# Reading an Interface: A Nanobody Against a vWA Domain

A phenylalanine in a β-strand is the most distinctive feature of this site. It offers a broad, greasy ring, while the strand's backbone offers hydrogen bonds to any loop that lies alongside it. Nearby are a lysine on the same strand and a helix that ends in a histidine. What should a binder place against each of them?

The target is a vWA domain-containing protein from Vulcanisaeta, and the sequence used may be one domain of it. The binder is a nanobody, a single antibody domain that binds mainly through three loops, CDR1 to CDR3.

Target sequence: MLTRSRSNSKHVICVTDGRTVNSSMCIKEAVKLRRSGTTISTIAIGENSDDELLMRLSKIGGGLFIKISSIHDLGKALIMDKLHSI

Starting nanobody: QVQLVETGGGLVQPGGSLRLSCAASGFTSSYALMGWARQVPGKGLEWVSYILANGSIYYQDSVKGRFTISRDNAKSTVYLQMNSLKPEDTAVYYCATLTRLGGPYSYRLSWGQGTQVTVSS

Modelled complex:
């Protein structure tokens, strides 16, 4: 299972292709980050990702949930995340 | 699932024109976004132009006045008319769509395989 996080000027992007995340701890960290002024987007890769958790994290974080079919599309998802006014 | 097929790329001289087409299958007329991004050699991936569901259109500053995006909802197709092409427009151009998922601000991103545009003397 692959899980990645990227931070860019108080914006965190959480990326995963699986379900190994401790959901209660992830939610607590998302709330903590958001309260500190950090926004959070999430990217789900493939059909085995924990989409419900990632959608919830992005909702808490005030960012986007973006689903892609392959890690080869990650760069495209990152530039899509910069489009917050959809 | 949305499948996207780009056509219309090729080799053209500076000052020339090309029209890119992107046909979507499995597509409804209610996309949140349809548009084009490009992979420029040595510079990475950037948005070129897109149309939002409400009809609002974006153009990157470097293409404003030269490129025109349009869509034909009856054919589930988006177009990029590229005029006054420059060598710096050389890139692989990808069609992109966002389809809304069940939650707010939640999307499936779909991309085509890309079409090469080369602007060279």
């Amino acid at each position: 299972m692959l899980t990645r996080s990227r931070s860019n000027s108080k914006h965190v992007i959480c990326v995963t292709d699986g379900r190994t995340v401790n959901s209660s701890m992830c939610i607590k960290e998302a709330v903590k980050l958001r309260r500190s002024g950090t926004t959070i987007s999430t990217i789900a890769i493939g059909e085995n990702s924990d989409d419900e958790l990632l959608m919830r994290l992005s909702k808490i974080g005030g960012g986007l949930f973006i689903k892609i079919s392959s890690i080869h599309d990650l760069g495209k998802a990152l530039i899509m995340d910069k489009l917050h006014s959809i | 699932q949305v499948q996207l097929v780009e056509t219309g790329g090729g080799l053209v001289q500076p000052g020339g024109s090309l029209r890119l087409s992107c046909a979507a299958s499995g597509f409804t007329s209610s996309y949140a976004l349809m548009g084009w991004a490009r992979q420029v050699p040595g510079k990475g991936l950037e948005w070129v132009s897109y149309i939002l569901a409400n009809g609002s259109i974006y153009y990157q500053d470097s293409v404003k006045g030269r490129f025109t995006i349009s869509r034909d909802n009856a054919k589930s197709t988006v177009y990029l008319q590229m005029n006054s092409l420059k060598p710096e427009d050389t890139a692989v151009y990808y069609c992109a769509t966002l389809t809304r998922l069940g939650g707010p601000y939640s999307y499936r991103l779909s991309w085509g395989q890309g079409t090469q545009v080369t602007v060279s003397s």

Residues are numbered sequentially along each chain, not by an antibody scheme. The phenylalanine is Phe65, the lysine Lys67 and the histidine His84. All structures and binding outcomes here were computed by a structure prediction model, not measured.

Each round makes one or more replacements in the best design so far, called the parent. A variant becomes the new parent only if it is predicted to bind better. Try to guess each outcome before reading on.

## The CDR3 strand beside Phe65 and Lys67

What happens if Tyr107→Phe and Arg108→Leu are made together in CDR3? In the parent, the backbone of Tyr107 hydrogen-bonds with target Phe65 and Lys67, and its side chain rests on Ile86. Arg108 forms a salt bridge with target Glu47 and lies against Lys67.

The pair is predicted to be severely damaging, so the parent stays. The model finds no dependable placement for either new residue. The replacements remove a hydroxyl and a charge, so lost polarity may contribute, but the round cannot say which one matters more.

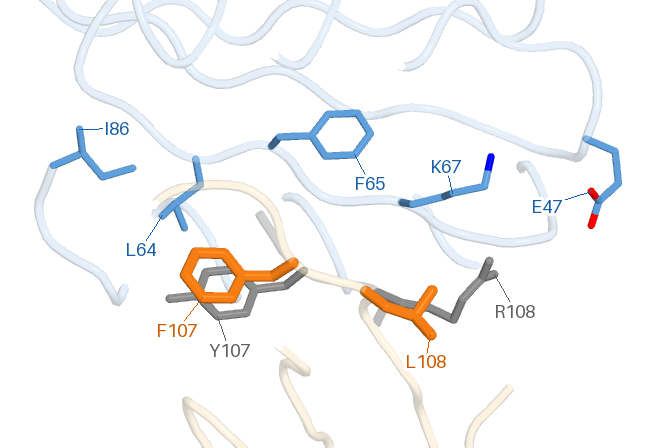
Close-up of Tyr107→Phe and Arg108→Leu, with the old side chains gray, the new ones orange and target residues, including Glu47, Phe65 and Lys67, blue. Only one of the repeated predictions is pictured each time, with dashes for its possible hydrogen bonds; the text goes by what most predictions agree on, which may be fewer bonds.

Next door, what does Ser106→Leu do? Ser106 is a small residue in contact with target Phe65.

This replacement is expected to reduce affinity, and the parent is unchanged. The nanobody settles in a different place, with Leu106 against target Val12 and Cys14. Leucine is much bulkier than serine, so it may simply not fit beside Phe65.

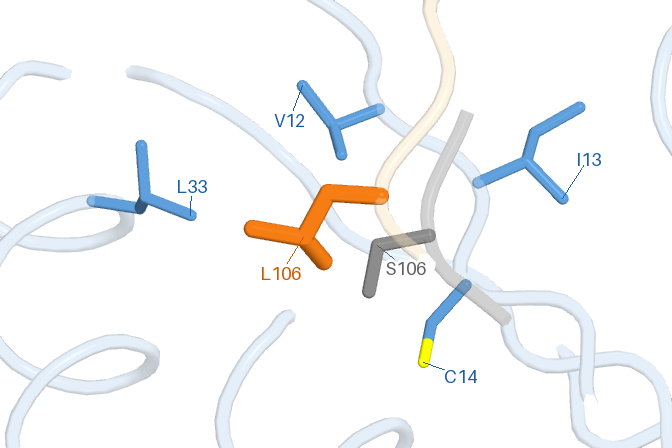
Close-up of Ser106→Leu with target residues Val12, Ile13 and Cys14, the old binder laid onto the new pose.

## The helix end at Leu83 and His84

How does Tyr50→Glu in CDR2 fare? Tyr50 lies against target Leu83, close to His84.

The replacement is computed to be favorable, and the Glu50 design becomes the parent. Glu50 hydrogen-bonds to His84, and binder Leu33 now touches that histidine too. Some contacts disappear: Trp47 with Ile79, Tyr94 with Lys76, and Leu98 with Ile86. An acidic side chain is a natural partner for histidine, which probably outweighs those losses.

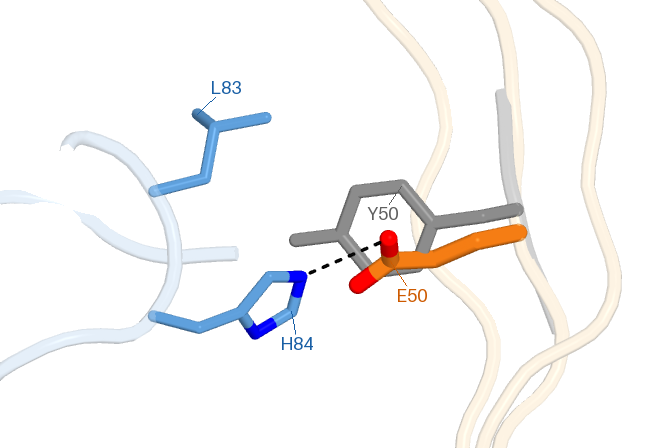
Close-up of Tyr50→Glu with target residues Leu83 and His84.

## Along CDR3, from Met55 to Lys67

With Glu50 in place, what about Tyr107→Met and Arg108→Leu? The backbone of Tyr107 still pairs with Phe65 and Lys67, and Arg108 lies along Lys67.

A large predicted loss follows, and the parent is kept. Neither new residue has a position the model trusts. As with phenylalanine at 107, polar groups give way to greasy ones, which may be part of the problem, though the two changes are not separated.

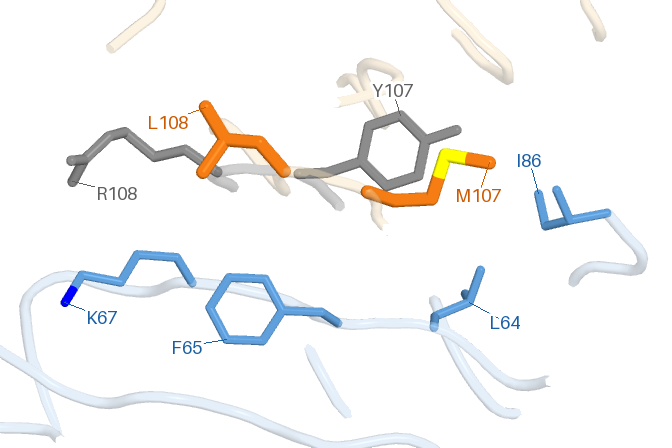
Close-up of Tyr107→Met and Arg108→Leu with target residues Leu64, Phe65, Lys67 and Ile86.

Can the loop take three changes at once: Leu101→Val, Tyr105→Phe and Ser106→Gly? Leu101 sits against target Met55 and Phe65. Tyr105 touches Leu64 and hydrogen-bonds with Phe65 through its backbone, while Ser106 also contacts Phe65.

Predicted affinity decreases sharply, and the trio is dropped. The pose shifts: Val101 and Gly106 only graze Phe65, and Phe105 keeps its backbone bond but loses Leu64. Smaller side chains at 101 and 106 offer less surface to Phe65, a plausible cause that the round cannot assign to one position.

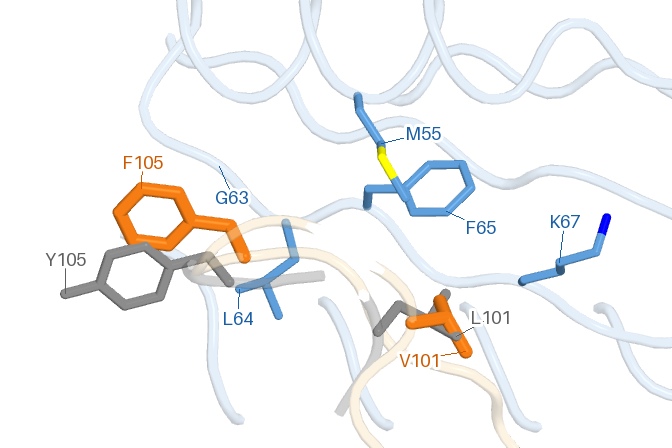
Close-up of Leu101→Val and Tyr105→Phe with target residues Met55, Leu64, Phe65 and Lys67.

What if Tyr58→Phe in CDR2 is joined by Leu98→Trp and Leu101→Asp in CDR3? Tyr58 has no lasting contact with the target. Leu98 rests on Met80, and Leu101 on Met55 and Phe65.

The combination is predicted to be highly damaging, and the parent stands. No reliable pose emerges. Asp101 would put a charge where the parent has a greasy contact, which may well hurt, but the other two replacements could also contribute.

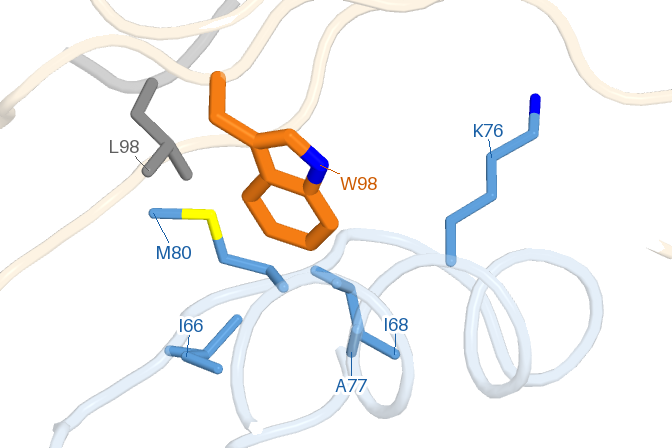
Close-up of Leu98→Trp with target residues Ile66, Ile68, Lys76, Ala77 and Met80.

Would gentler changes, Leu101→Ile with Arg108→Gln, be easier to absorb? Leu101 covers Met55 and Phe65, and Arg108 lies against Lys67.

The pair is computed to be strongly unfavorable and goes no further. The model cannot place either residue with confidence. Isoleucine is as greasy as leucine and glutamine is still polar, so the contacts do not explain so large a drop.

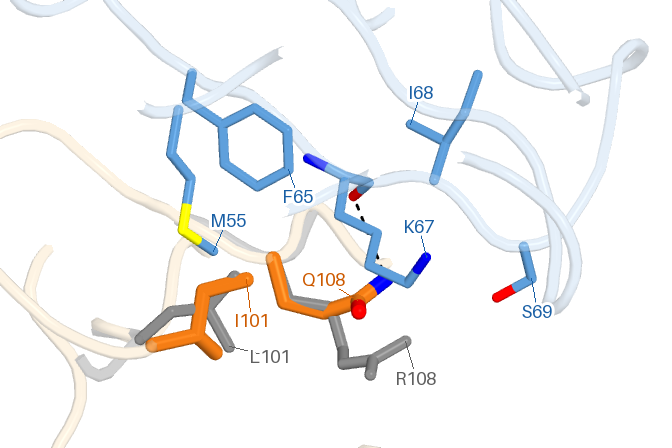
Close-up of Leu101→Ile and Arg108→Gln with target residues Met55, Phe65, Lys67 and Ser69.

What do Ser106→Asn and Arg108→Tyr do as a pair? Ser106 touches Phe65, and Arg108 touches Lys67.

Together they are expected to reduce affinity greatly, so the parent is retained. Once more there is no trustworthy pose to inspect. Asparagine is larger than serine, and crowding beside Phe65 is one possible reason, but tyrosine's share remains unknown.

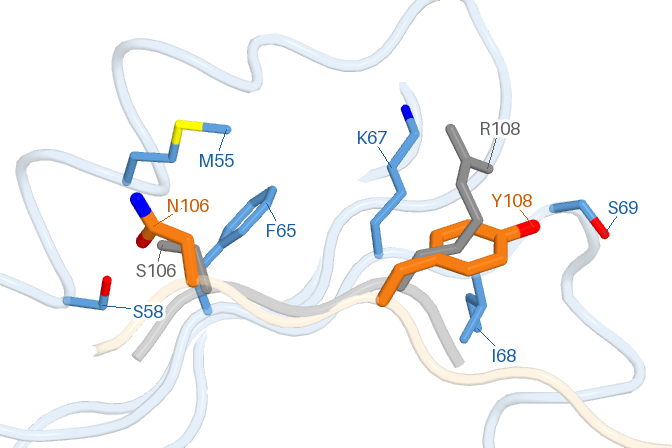
Close-up of Ser106→Asn and Arg108→Tyr with target residues Met55, Phe65, Lys67 and Ser69.

How about Tyr105→Ile with Arg108→Asp? Tyr105 contacts Leu64 and pairs with Phe65 through its backbone. Arg108 lies on Lys67.

This is another large predicted loss, and the parent does not change. The nanobody moves to a different site, where Ile105 touches target Val15 and bonds with its backbone, while Asp108 scarcely reaches Lys10 and His11. The contacts show where the binder goes, but not which replacement sends it there.

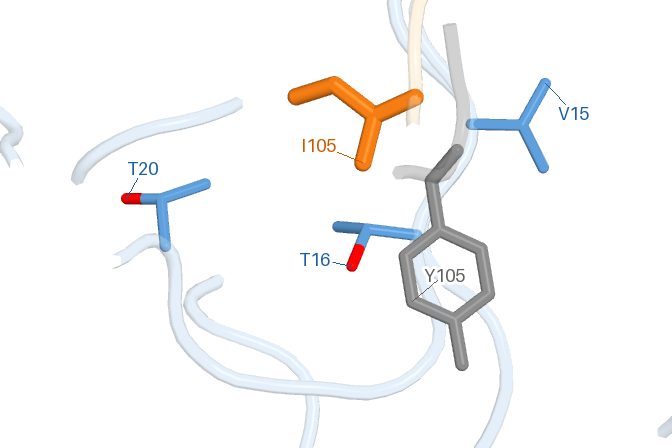
Close-up of Tyr105→Ile with target residues Val15, Thr16 and Thr20, the old binder laid onto the new pose.

## The greasy core between strand and helix

What becomes of the interface if Leu33→Ser, Leu101→Ala and Leu109→Ile are made together? Leu33, in CDR1, touches Met80 and His84. Leu101 covers Met55 and Phe65. Leu109 reaches Ile68, Lys76, Ala77 and Met80, and its backbone pairs with Lys67.

The trio is predicted to be severely damaging, and the parent survives. No convincing pose is found. Serine and alanine are much smaller than leucine, so lost greasy surface is a reasonable suspicion, with the blame undivided.

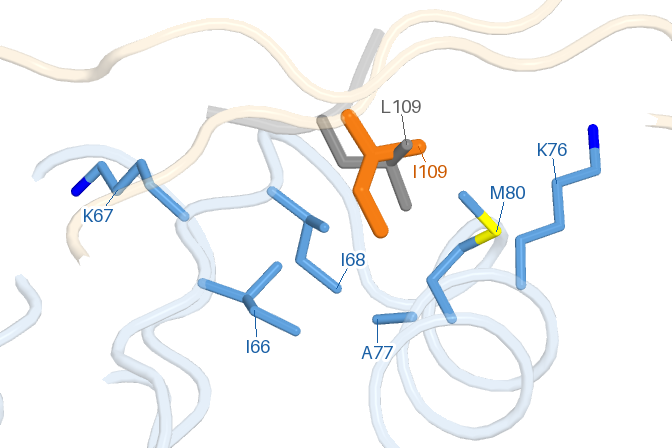
Close-up of Leu109→Ile with target residues Ile66, Lys67, Ile68, Lys76, Ala77 and Met80.

What does Arg108→Glu do on its own? Arg108 is a positive residue beside the equally positive Lys67.

Although the charges now look complementary, the replacement is expected to reduce affinity strongly, and the parent holds. The model gives no dependable pose. Target Glu47, which Arg108 paired with in the starting design, is also nearby and may repel another acid.

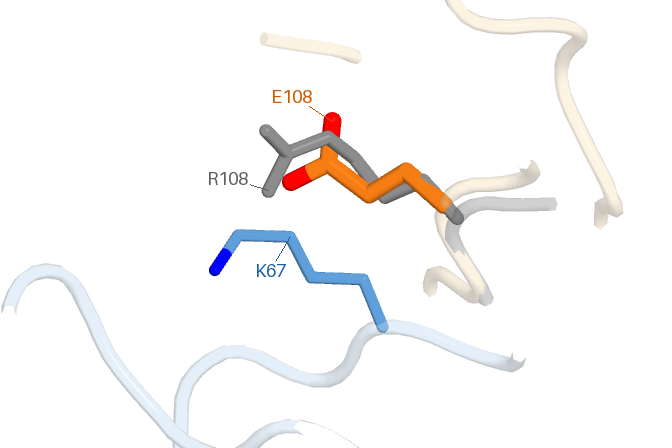
Close-up of Arg108→Glu with target residue Lys67, the variant laid onto the earlier design's pose.

Is Leu109→Val, also made alone, a small enough change to pass? Leu109 spans the strand and helix, touching Ile68, Lys76, Ala77 and Met80, with its backbone bonded to Lys67.

Predicted affinity decreases by a large margin, so leucine remains. The nanobody lands elsewhere, with Val109 against His11 and Ile13 and its backbone bonded to His11. Valine is shorter than leucine and probably fills the original spot less well.

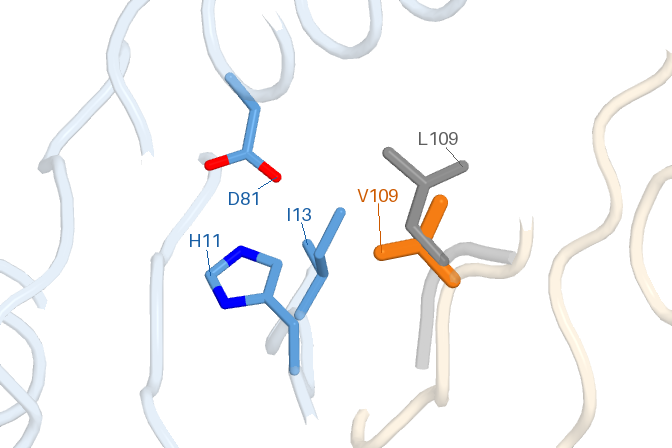
Close-up of Leu109→Val with target residues His11, Ile13 and Asp81, the old binder laid onto the new pose.

What follows from Leu98→Arg, Leu101→Tyr and Tyr107→Ile? Leu98 contacts Met80, Leu101 contacts Met55 and Phe65, and the backbone of Tyr107 bonds with Phe65 and Lys67.

The set is computed to be very unfavorable and is not carried forward. The modelled pose is too uncertain to read. Arg98 would bring a charge to the greasy contact at Met80, a likely handicap, though any of the three could be responsible.

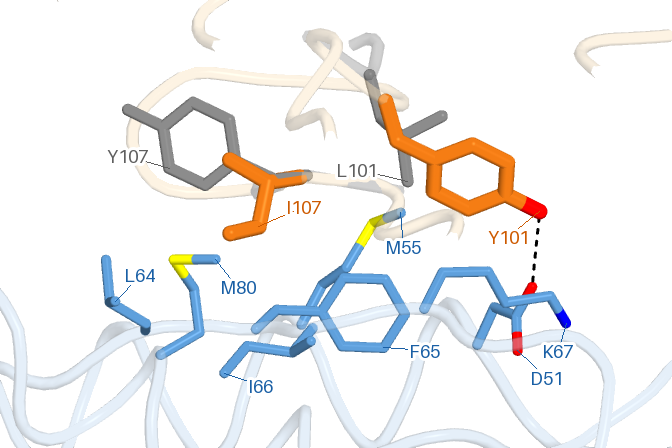
Close-up of Leu101→Tyr and Tyr107→Ile with target residues Met55, Leu64, Phe65, Lys67 and Met80.

And Ser106→Ala, with nothing else altered? Ser106 touches Phe65.

The replacement is predicted to be tolerated, with affinity about the same, so the parent keeps its serine. Ala106 touches Met55 as well as Phe65. Alanine is as compact as serine, which suggests that small size matters more here than the hydroxyl.

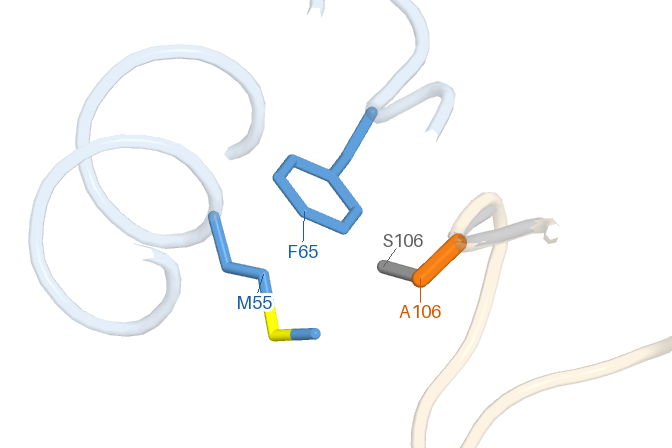
Close-up of Ser106→Ala with target residues Met55 and Phe65.

## Lys67 and the edges of the loops

What happens when Tyr58→Trp is paired with Arg108→Tyr? Tyr58 makes no steady contact with the target, and Arg108 lies against Lys67.

The pair is predicted to be advantageous, and the design with Trp58 and Tyr108 becomes the parent. Tyr108 still lies on Lys67, Trp58 gains no lasting contact, and Leu109 loses its touch on Met80. Tyrosine removes a positive charge from beside Lys67, which may help, but Trp58 was added in the same round and its effect is unexplained.

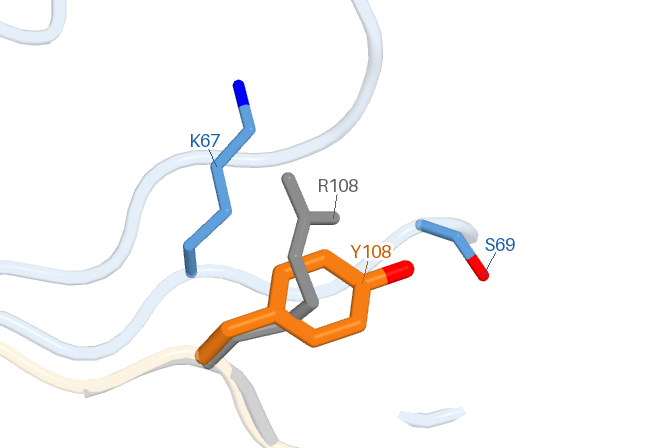
Close-up of Arg108→Tyr with target residues Lys67 and Ser69.

How do Tyr31→Leu in CDR1 and Pro104→Gln and Tyr105→Asn in CDR3 behave together? Tyr31 and Pro104 have no steady contact with the target. Tyr105 touches Leu64, and its backbone bonds with Phe65.

A predicted gain results, and all three replacements enter the parent. Asn105 keeps both of those contacts, while Leu31 and Gln104 still make none that last. The contacts therefore do not explain the improvement, or show which replacement brings it.

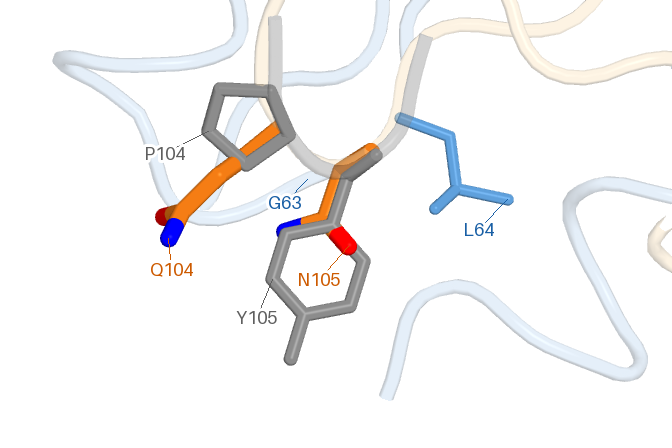
Close-up of Pro104→Gln and Tyr105→Asn with target residues Gly63 and Leu64.

In this parent, what do Leu101→Asn and Tyr108→Trp do? Leu101 rests on Phe65, and Tyr108 on Lys67.

They are expected to reduce affinity clearly, so both old residues stay. Trp108 still lies on Lys67, but Asn101 only brushes Met55, Phe65 and Lys67. A polar side chain is a poor match for Phe65's ring, which may explain the loss, although tryptophan is not cleared.

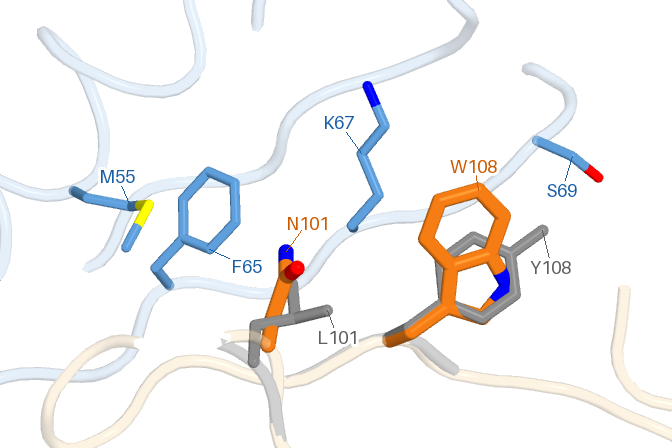
Close-up of Leu101→Asn and Tyr108→Trp with target residues Met55, Phe65, Lys67 and Ser69.

## His84 revisited

What if position 50 goes back, Glu50→Tyr, in this improved background? Glu50 touches His84 and hydrogen-bonds to it.

The reversal is predicted to be strongly damaging, and Glu50 stays. The pose shifts. Tyr50 lies on Leu83, and its side chain bonds to the backbone of His84. Trp47 regains Ile79, also bonding to its backbone, and Tyr94 regains Lys76. Even so, the outcome is poor, probably because tyrosine lacks the acidic group that suits histidine.

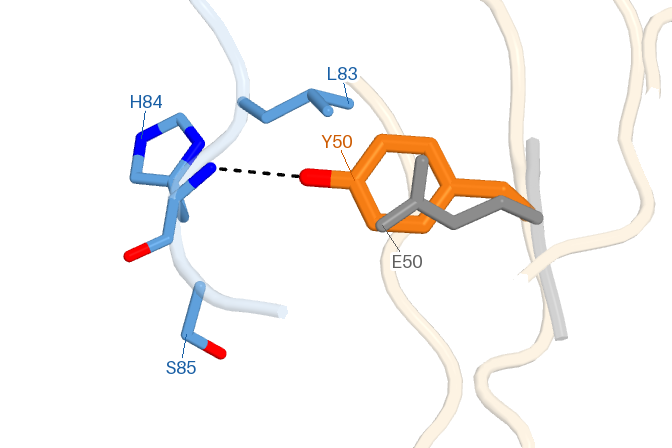
Close-up of Glu50→Tyr with target residues Leu83, His84 and Ser85.

The overall best is therefore the parent that entered this round, with Leu31, Glu50, Trp58, Gln104, Asn105 and Tyr108. Its predicted affinity is far better than the starting design's, and its modelled interface is confident.

Best design: QVQLVETGGGLVQPGGSLRLSCAASGFTSSLALMGWARQVPGKGLEWVSEILANGSIWYQDSVKGRFTISRDNAKSTVYLQMNSLKPEDTAVYYCATLTRLGGQNSYYLSWGQGTQVTVSS

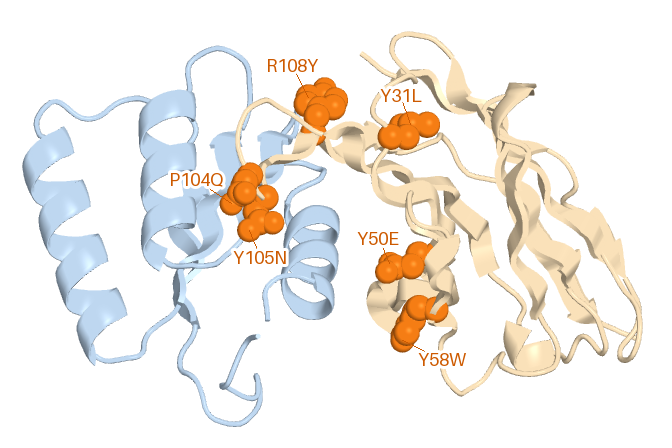
The whole final complex, target pale blue and binder pale orange, with the side chains that differ from the start as orange spheres.

## What this target wants from a binder

The predictions favor a CDR3 that runs beside the target strand, with the backbones of binder residues 105, 107 and 109 bonding to Phe65 and Lys67. Leu109 is the clearest anchor: it fills the space between strand and helix, and even valine, tested alone, is predicted to fail.

At position 50, an acid facing His84 is favored over tyrosine, a preference seen in both directions. Position 106 should stay small: alanine matches serine, while leucine alone is predicted to hurt.

Other lessons are less certain. Leucine at 101 looks best against Phe65, since every substitute fared worse, but always alongside other changes. The same caution applies to Leu33, Leu98 and Tyr107. At 108, beside Lys67, tyrosine appears in the best design, yet it failed when paired with Asn106. Glutamate alone did badly there, and aspartate, leucine and glutamine failed in company. Asparagine at 105 is compatible with the best design, but its own contribution is unknown.

What the predictions advise against is bulk at 106, a shortened side chain at 109 and an acid at 108. Charged or polar groups at 101 also look risky. Finally, more contacts need not mean better predicted binding, as tyrosine's return to position 50 shows.